The target is coenzyme PQQ synthesis protein D (PqqD) from Novosphingobium.

Target sequence: MGKLVQRAWGMLGSAQENSTLLLNVQAGRYHELNEVASRIWELLAQPIDEDDIVATLEAEYDVPAADCRDQVIAFLRELRERGMLEVV

Starting minibinder sequence: SAEDDEERERRAAFRKENLEKKRKRIDAVFDEFFEQWKAELEKNGDPSGDVKRFKEAIEELKDAIFEQLRRGDDGDSMFTTVDVRDFMRALLKQ

In silico complex, binder last:
Amino acid sequence: MGKLVQRAWGMLGSAQENSTLLLNVQAGRYHELNEVASRIWELLAQPIDEDDIVATLEAEYDVPAADCRDQVIAFLRELRERGMLEVV
Amino acid sequence: SAEDDEERERRAAFRKENLEKKRKRIDAVFDEFFEQWKAELEKNGDPSGDVKRFKEAIEELKDAIFEQLRRGDDGDSMFTTVDVRDFMRALLKQ
Repeated sequence: MGKLVQRAWGMLGSAQENSTLLLNVQAGRYHELNEVASRIWELLAQPIDEDDIVATLEAEYDVPAADCRDQVIAFLRELRERGMLEVV
Repeated sequence: SAEDDEERERRAAFRKENLEKKRKRIDAVFDEFFEQWKAELEKNGDPSGDVKRFKEAIEELKDAIFEQLRRGDDGDSMFTTVDVRDFMRALLKQ
């Protein structure tokens, strides 16, 4: 089983119809997440592994699996680098 | 040609409309951020939690974010980040 991850606490957030807007007060960063990134952010509200994120997006969107996984990996790396992701 | 100029004007109008929509979203969401942040300050018992000063700082922050997004309009990025450390640092030092 892969490692479980979840979103870090401490973000101010506003969910919009096709995006999510986040303010990380401690880091001094404002973020805009597009529609797909917003869905991943919602999935990270509870512990989940990378494979389950990819499977969920593949079921919800009509995209090739390799492209989907590459985007998930890149997004999770960005979150981890900015302290927005926790390993459970 | 007039057709090229008209196409240029149409693209500029579309871009302007998209930027105005983005500004309206930023304004609306910062009302939510303000309430969340205010509640956090009240939990921590911060005696320097000057609501008026915070509201003024928030307006400057919104303007700074919008200007960075306007200049860097790249549309399709999954994850757009604006550095606001200077504004947050000034806000939190009180």

Every structure and binding outcome here is predicted by computation, and none has been measured.

The first round makes R25F/S77N/R85H in the template, meaning the best design so far. The binder's R25 grazes the target's Q16 and L21, and S77 grazes target N34. R85 shares a backbone hydrogen bond with target G28 and rests against it and the like-charged R29. Should this variant bind worse than the template? Yes, it is predicted to bind worse. No reliable bound structure emerges, so the loss cannot be traced to any one mutation.

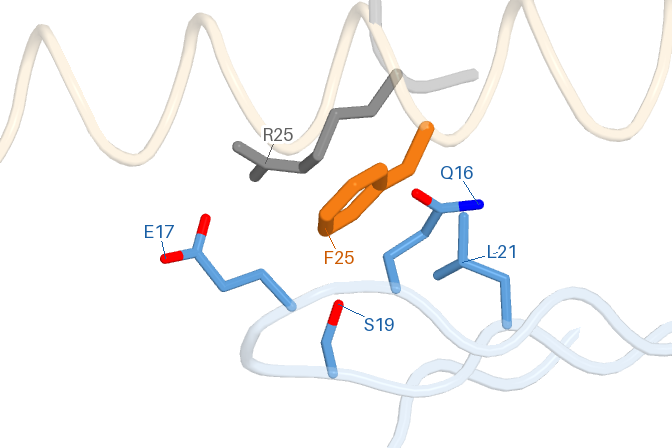
R25F near target Q16, E17, S19 and L21, with the old side chain gray, the new one orange and target residues blue. The close-ups each come from a single predicted structure, whose polar contacts are dashed; the text goes by what most predictions agree on, which may be fewer bonds.

The binder's E32, in its first helix, hydrogen bonds to target S14. With E32S, would the complex be more or less stable? It is predicted to be about equally stable, and the template stays. The shorter serine makes no lasting contact, which suggests that this hydrogen bond contributes little.

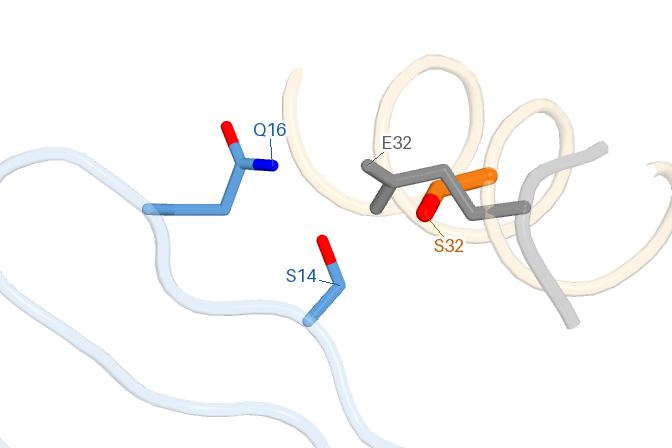
E32S near target S14 and Q16.

The binder's M78 bonds to the backbone of target N34 and lies against V36, A37, Q71 and F75. F79 nestles among target H31, L33, F75, E78, L79, R82 and M84, while T81 hydrogen bonds to target H31 and touches R29 and R82. Does M78W/F79R/T81W leave binding intact? Yes, predicted binding is essentially untouched, and the template is retained. Yet W78 has no stable contact, R79 only brushes target E32, and W81 lies on target Y30 and H31. The binder's strand also loses backbone bonds to target Y30 and E32. The contacts do not explain why so much disruption is tolerated.

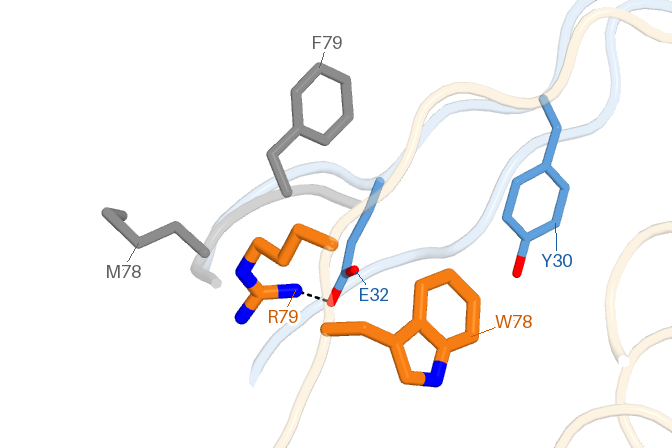
M78W/F79R near target Y30 and E32, with the old binder overlaid on the new pose.

The binder's F30 rests on target Y30, and its loop residue D76 skims target N34. Does F30K/D76L undermine what the template does well? Yes, predicted binding suffers, and no dependable pose is found. Lysine may be a poor substitute for a ring packed against tyrosine, though D76L could also be responsible.

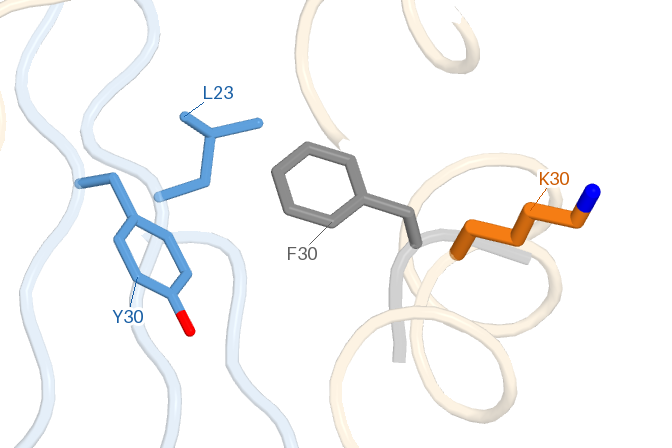
F30K near target L23 and Y30.

In the binder's first helix, F33 covers target L12, G13, L21, L22, L23 and Y30, and W37 meets target L12 and V25. L92, in the last helix, also touches target V25. How does the F33P/W37F/L92I variant bind compared with the template? It is predicted to bind more weakly, with no trustworthy placement on the target. Proline is a plausible cause, since it removes a large nonpolar surface and disrupts helical hydrogen bonding, but it is not tested alone.

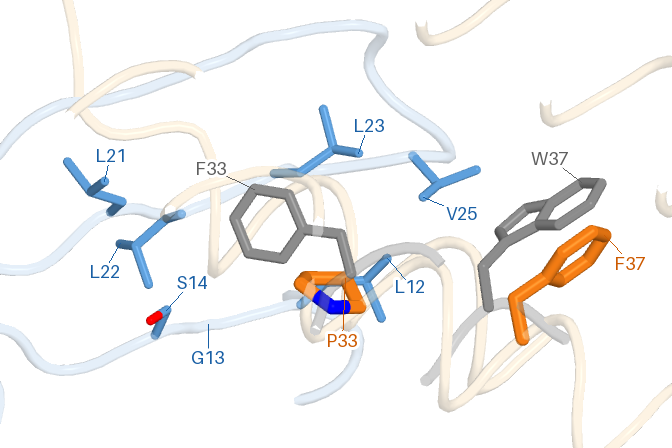
F33P/W37F near target L12, G13, L21, L23 and V25, with the variant overlaid on the earlier pose.

The binder's F33 covers the patch around target L21, M78 lies by target V36, A37 and F75, and D83 forms a salt bridge with target R29. Which way does affinity move with F33L/M78F/D83E? The predicted direction is downward, and the pose becomes uncertain. Leucine may fill the patch less well, or a rigid ring may fit poorly at 78, although the larger tryptophan was tolerated there alongside other mutations.

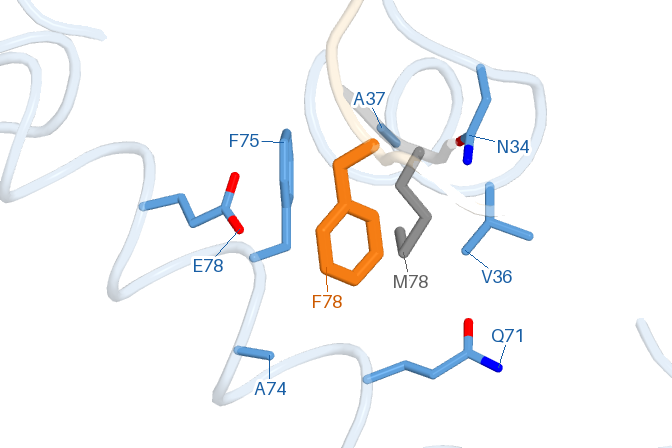
M78F near target N34, V36, A37, Q71 and F75.

Where the binder's last helix begins, V84 and R85 both make backbone hydrogen bonds to target G28 and lean on G28 and R29. Should V84A/R85T bind worse than the template? No, it should bind about the same, so the template stands. Neither new residue keeps a regular contact. These contacts may be dispensable, or removing a positive charge beside target R29 may offset their loss.

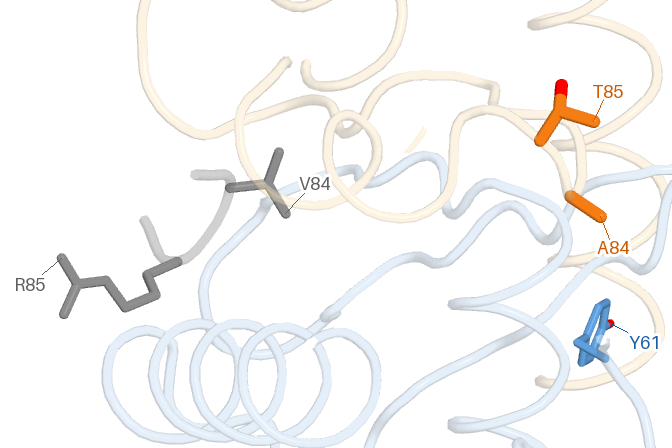
V84A/R85T with target Y61, the old binder overlaid on the new pose.

The binder's E32 hydrogen bonds to target S14, S77 lightly touches target N34, and L92 sits on target V25. Would E32A/S77N/L92A make the complex more or less stable? Its modelled stability is about the same, and the template is unchanged. A32 skims target L12, N77 still grazes N34, and A92 loses contact. Meanwhile the binder's F33 picks up target V25, and M88 trades target G28 for L23. All the mutated positions appear peripheral.

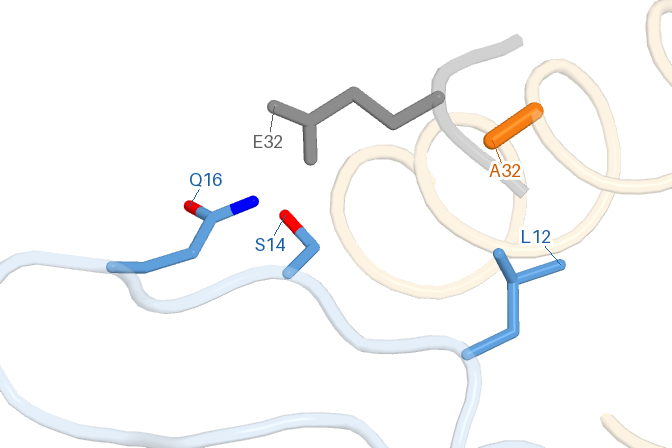
E32A near target L12, S14 and Q16.

Along the binder's first helix, I26 brushes target Y30, E32 bonds to target S14, and W37 lies against target L12 and V25. Does I26V/E32K/W37D leave binding intact? No, it is predicted to impair binding, and no convincing complex forms. Aspartate beside nonpolar leucine and valine is a likely liability. The charge reversal at 32 or the smaller side chain at 26 could also contribute.

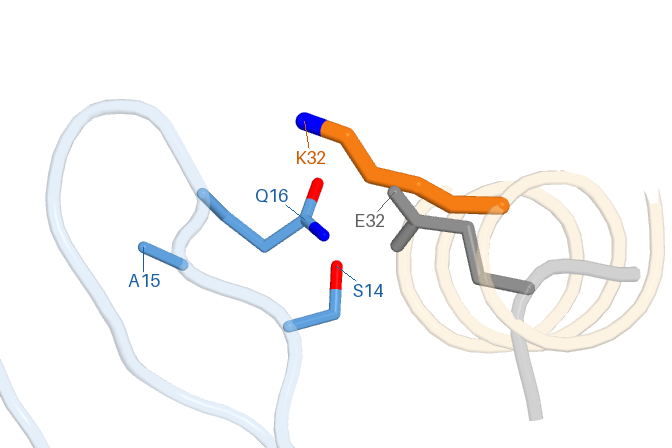
E32K near target S14, A15 and Q16.

On the binder's strand, T80 pairs with the backbone of target E32, and D83 makes a salt bridge to target R29. Does T80N/D83E undermine the template's binding? No, it keeps pace in the prediction, without replacing the template. Both interactions survive, probably because asparagine offers the same backbone groups and glutamate the same charge.

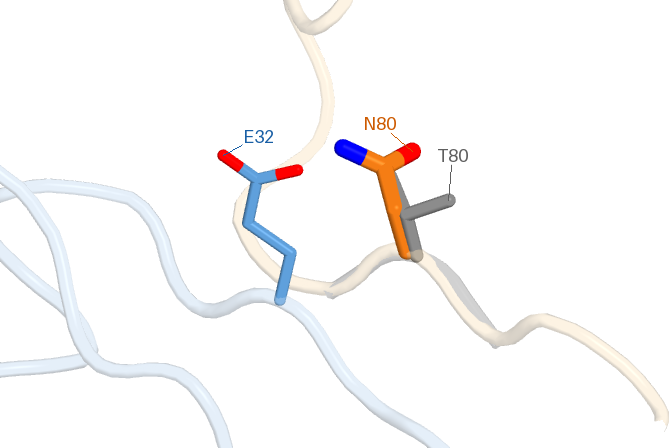
T80N beside target E32.

The binder's R25 makes only glancing contact with target Q16 and L21. How does the R25M variant compare with the template? It is predicted to bind more tightly and becomes the new template. M25 settles against target S14, A15, Q16, S19, T20 and L21. Nearby, the binder's V29 gains target G13 and L23, although V82 no longer packs against target Y30. A flexible, uncharged side chain probably lies against these target strands more easily than arginine, whose charge is costly to bury.

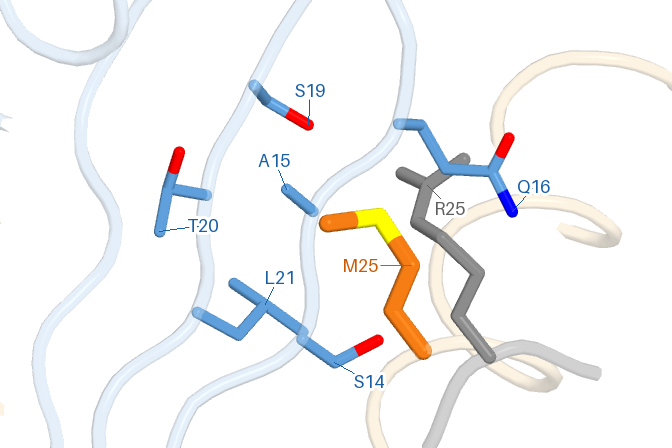
R25M near target S14, A15, Q16, S19, T20 and L21, with the old binder overlaid on the new pose.

The binder's M25 now spans those strands from target S14 to L21, and L69, in the second helix, touches target Y30 and E32. Which way does affinity move with M25F/L69I? It is predicted to fall sharply, leaving no credible pose. Both variants carrying F25 have lost ground, hinting that a rigid ring cannot fit where methionine does. Both carry other mutations, however, and isoleucine's branching may matter here.

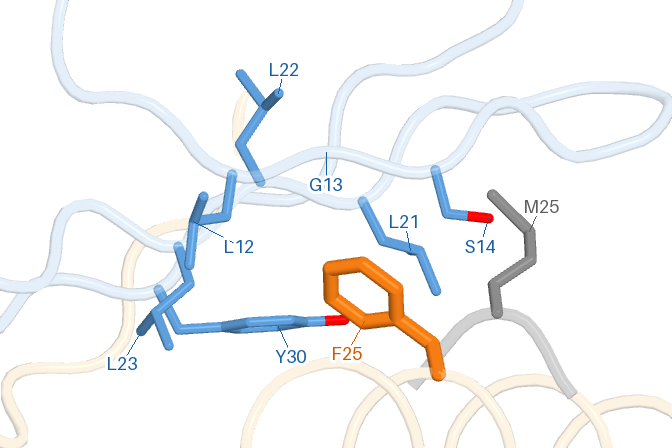
M25F near target L12, G13, S14, L21, L23 and Y30.

The binder's F79 occupies the pocket around target L33, F75, L79 and M84, and V84 contacts target G28 and R29. Should F79Y/V84A bind worse than the template? Yes, it is expected to bind worse. The binder shifts, Y79 leaves the pocket for target E32, A84 loses contact, and M25 slips off target A15 and T20. The hydroxyl may be unwelcome in a largely nonpolar pocket. That inference is tentative, since a variant with R79 also left the pocket yet kept pace with the earlier template.

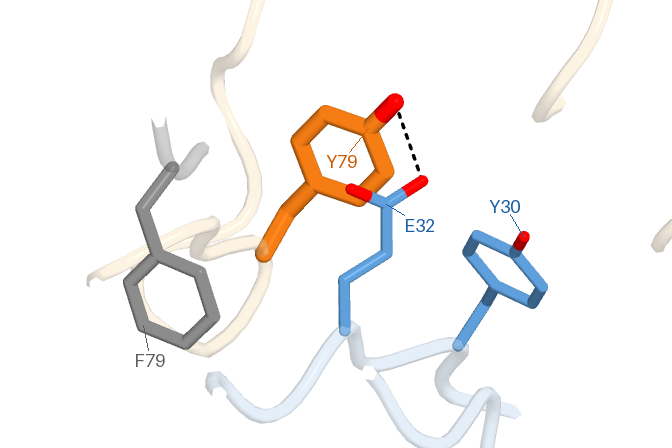
F79Y near target Y30 and E32, with the old binder overlaid on the new pose.

The binder's I65 touches target Y30, and T80 pairs with the backbone of target E32. T81 lies against target R29 and H31 and hydrogen bonds to H31 and R82. With I65V/T80V/T81S, would the complex be more or less stable? It is predicted to be less stable. V65 and V80 keep their predecessors' contacts, while S81 keeps the hydrogen bonds but loses the packing. Trimming methyl groups at 65 and 81 may loosen the fit, though the contacts single out no cause.

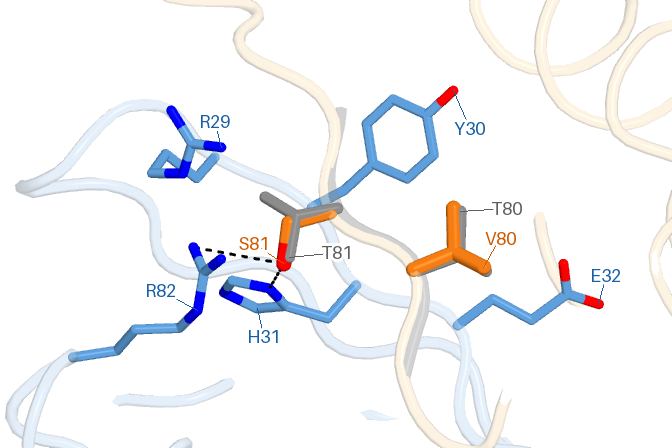
T80V/T81S near target R29, Y30, H31, E32 and R82.

The binder's L69 rests on target Y30 and E32, and V82 pairs with the backbone of target Y30. Does L69M/V82G leave binding intact? Yes, and it greatly improves predicted binding, making this the new template. M69 and G82 keep the same partners. The binder's Q68 now packs against and hydrogen bonds to target Y30, and K21 reaches target Q16, while F30 loses target Y30 and F33 loses target L23. Removing the valine side chain and adding a flexible methionine may let the second helix settle around the tyrosine, but neither mutation can be credited separately.

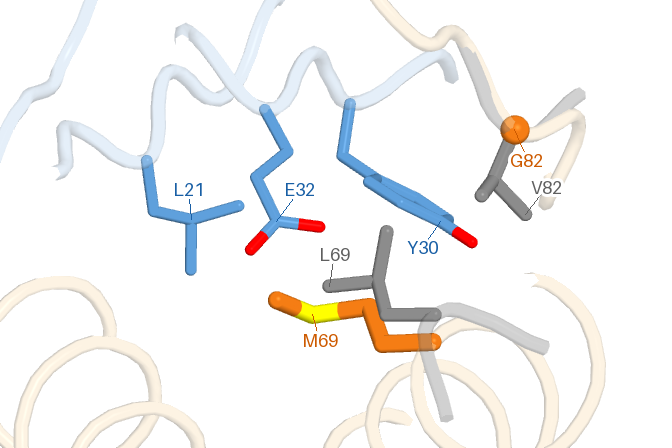
L69M/V82G near target L21, Y30 and E32.

The binder's K21 touches target Q16, F79 fills the pocket around target L33 and F75, and M88 lies on target L23, V25 and G28. Does K21N/F79I/M88F undermine what the template does well? No, it is predicted to build on it, and the variant becomes the template. N21 and F88 keep the same partners, and I79 retains the pocket except for target L79. Phenylalanine may cover its nonpolar patch more fully, but the contacts do not reveal the source of the gain.

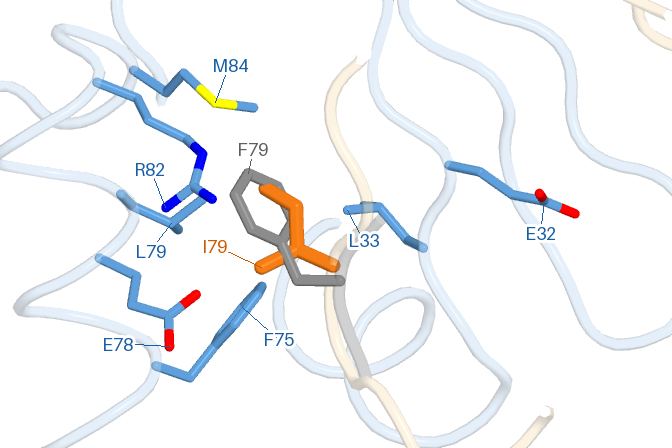
F79I near target L33, F75, E78, L79, R82 and M84.

The best design overall carries K21N/R25M/L69M/F79I/V82G/M88F. It is predicted to bind far better than the starting design, with a confidently modelled interface.

Final sequence: SAEDDEERERRAAFRKENLENKRKMIDAVFDEFFEQWKAELEKNGDPSGDVKRFKEAIEELKDAIFEQMRRGDDGDSMITTGDVRDFFRALLKQ

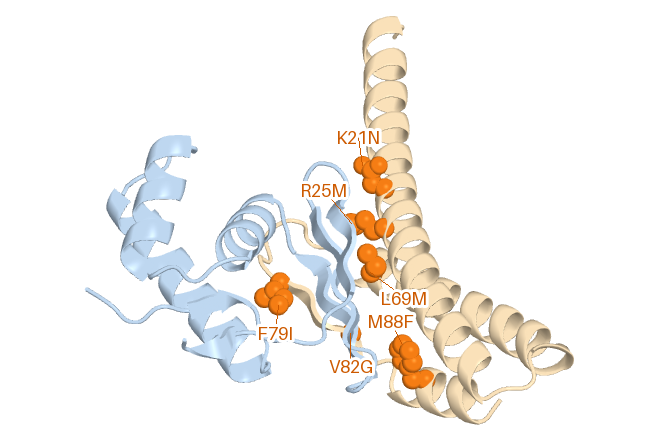
The whole final complex, with the target pale blue, the binder pale orange and side chains that differ from the start as orange spheres.

Against PqqD, the predictions favor a binder strand and flanking loops, positions 78 to 84, whose backbone pairs with target N34, E32, Y30 and G28. Along this stretch, the best design has methionine at 78, a nonpolar side chain at 79 for the pocket by target L33 and F75, threonine at 81 bonding to target H31 and R82, and glycine at 82. Target Y30 is enclosed by the binder's I65, Q68 and M69.

The predictions also favor nonpolar cover for target L12, L21, L23 and V25, supplied by the binder's M25, V29, F30, F33 and F88. Flexible methionine at 25 is the only gain isolated to a single mutation. Small side chains are tolerated at binder positions 32 and 92.

The predictions disfavor variants with phenylalanine at 25, proline or leucine at 33, a charge at 30 or 37, tyrosine at 79, or trimmed side chains at 65 and 81. Each of these appears only alongside other mutations, so they are cautions rather than firm rules.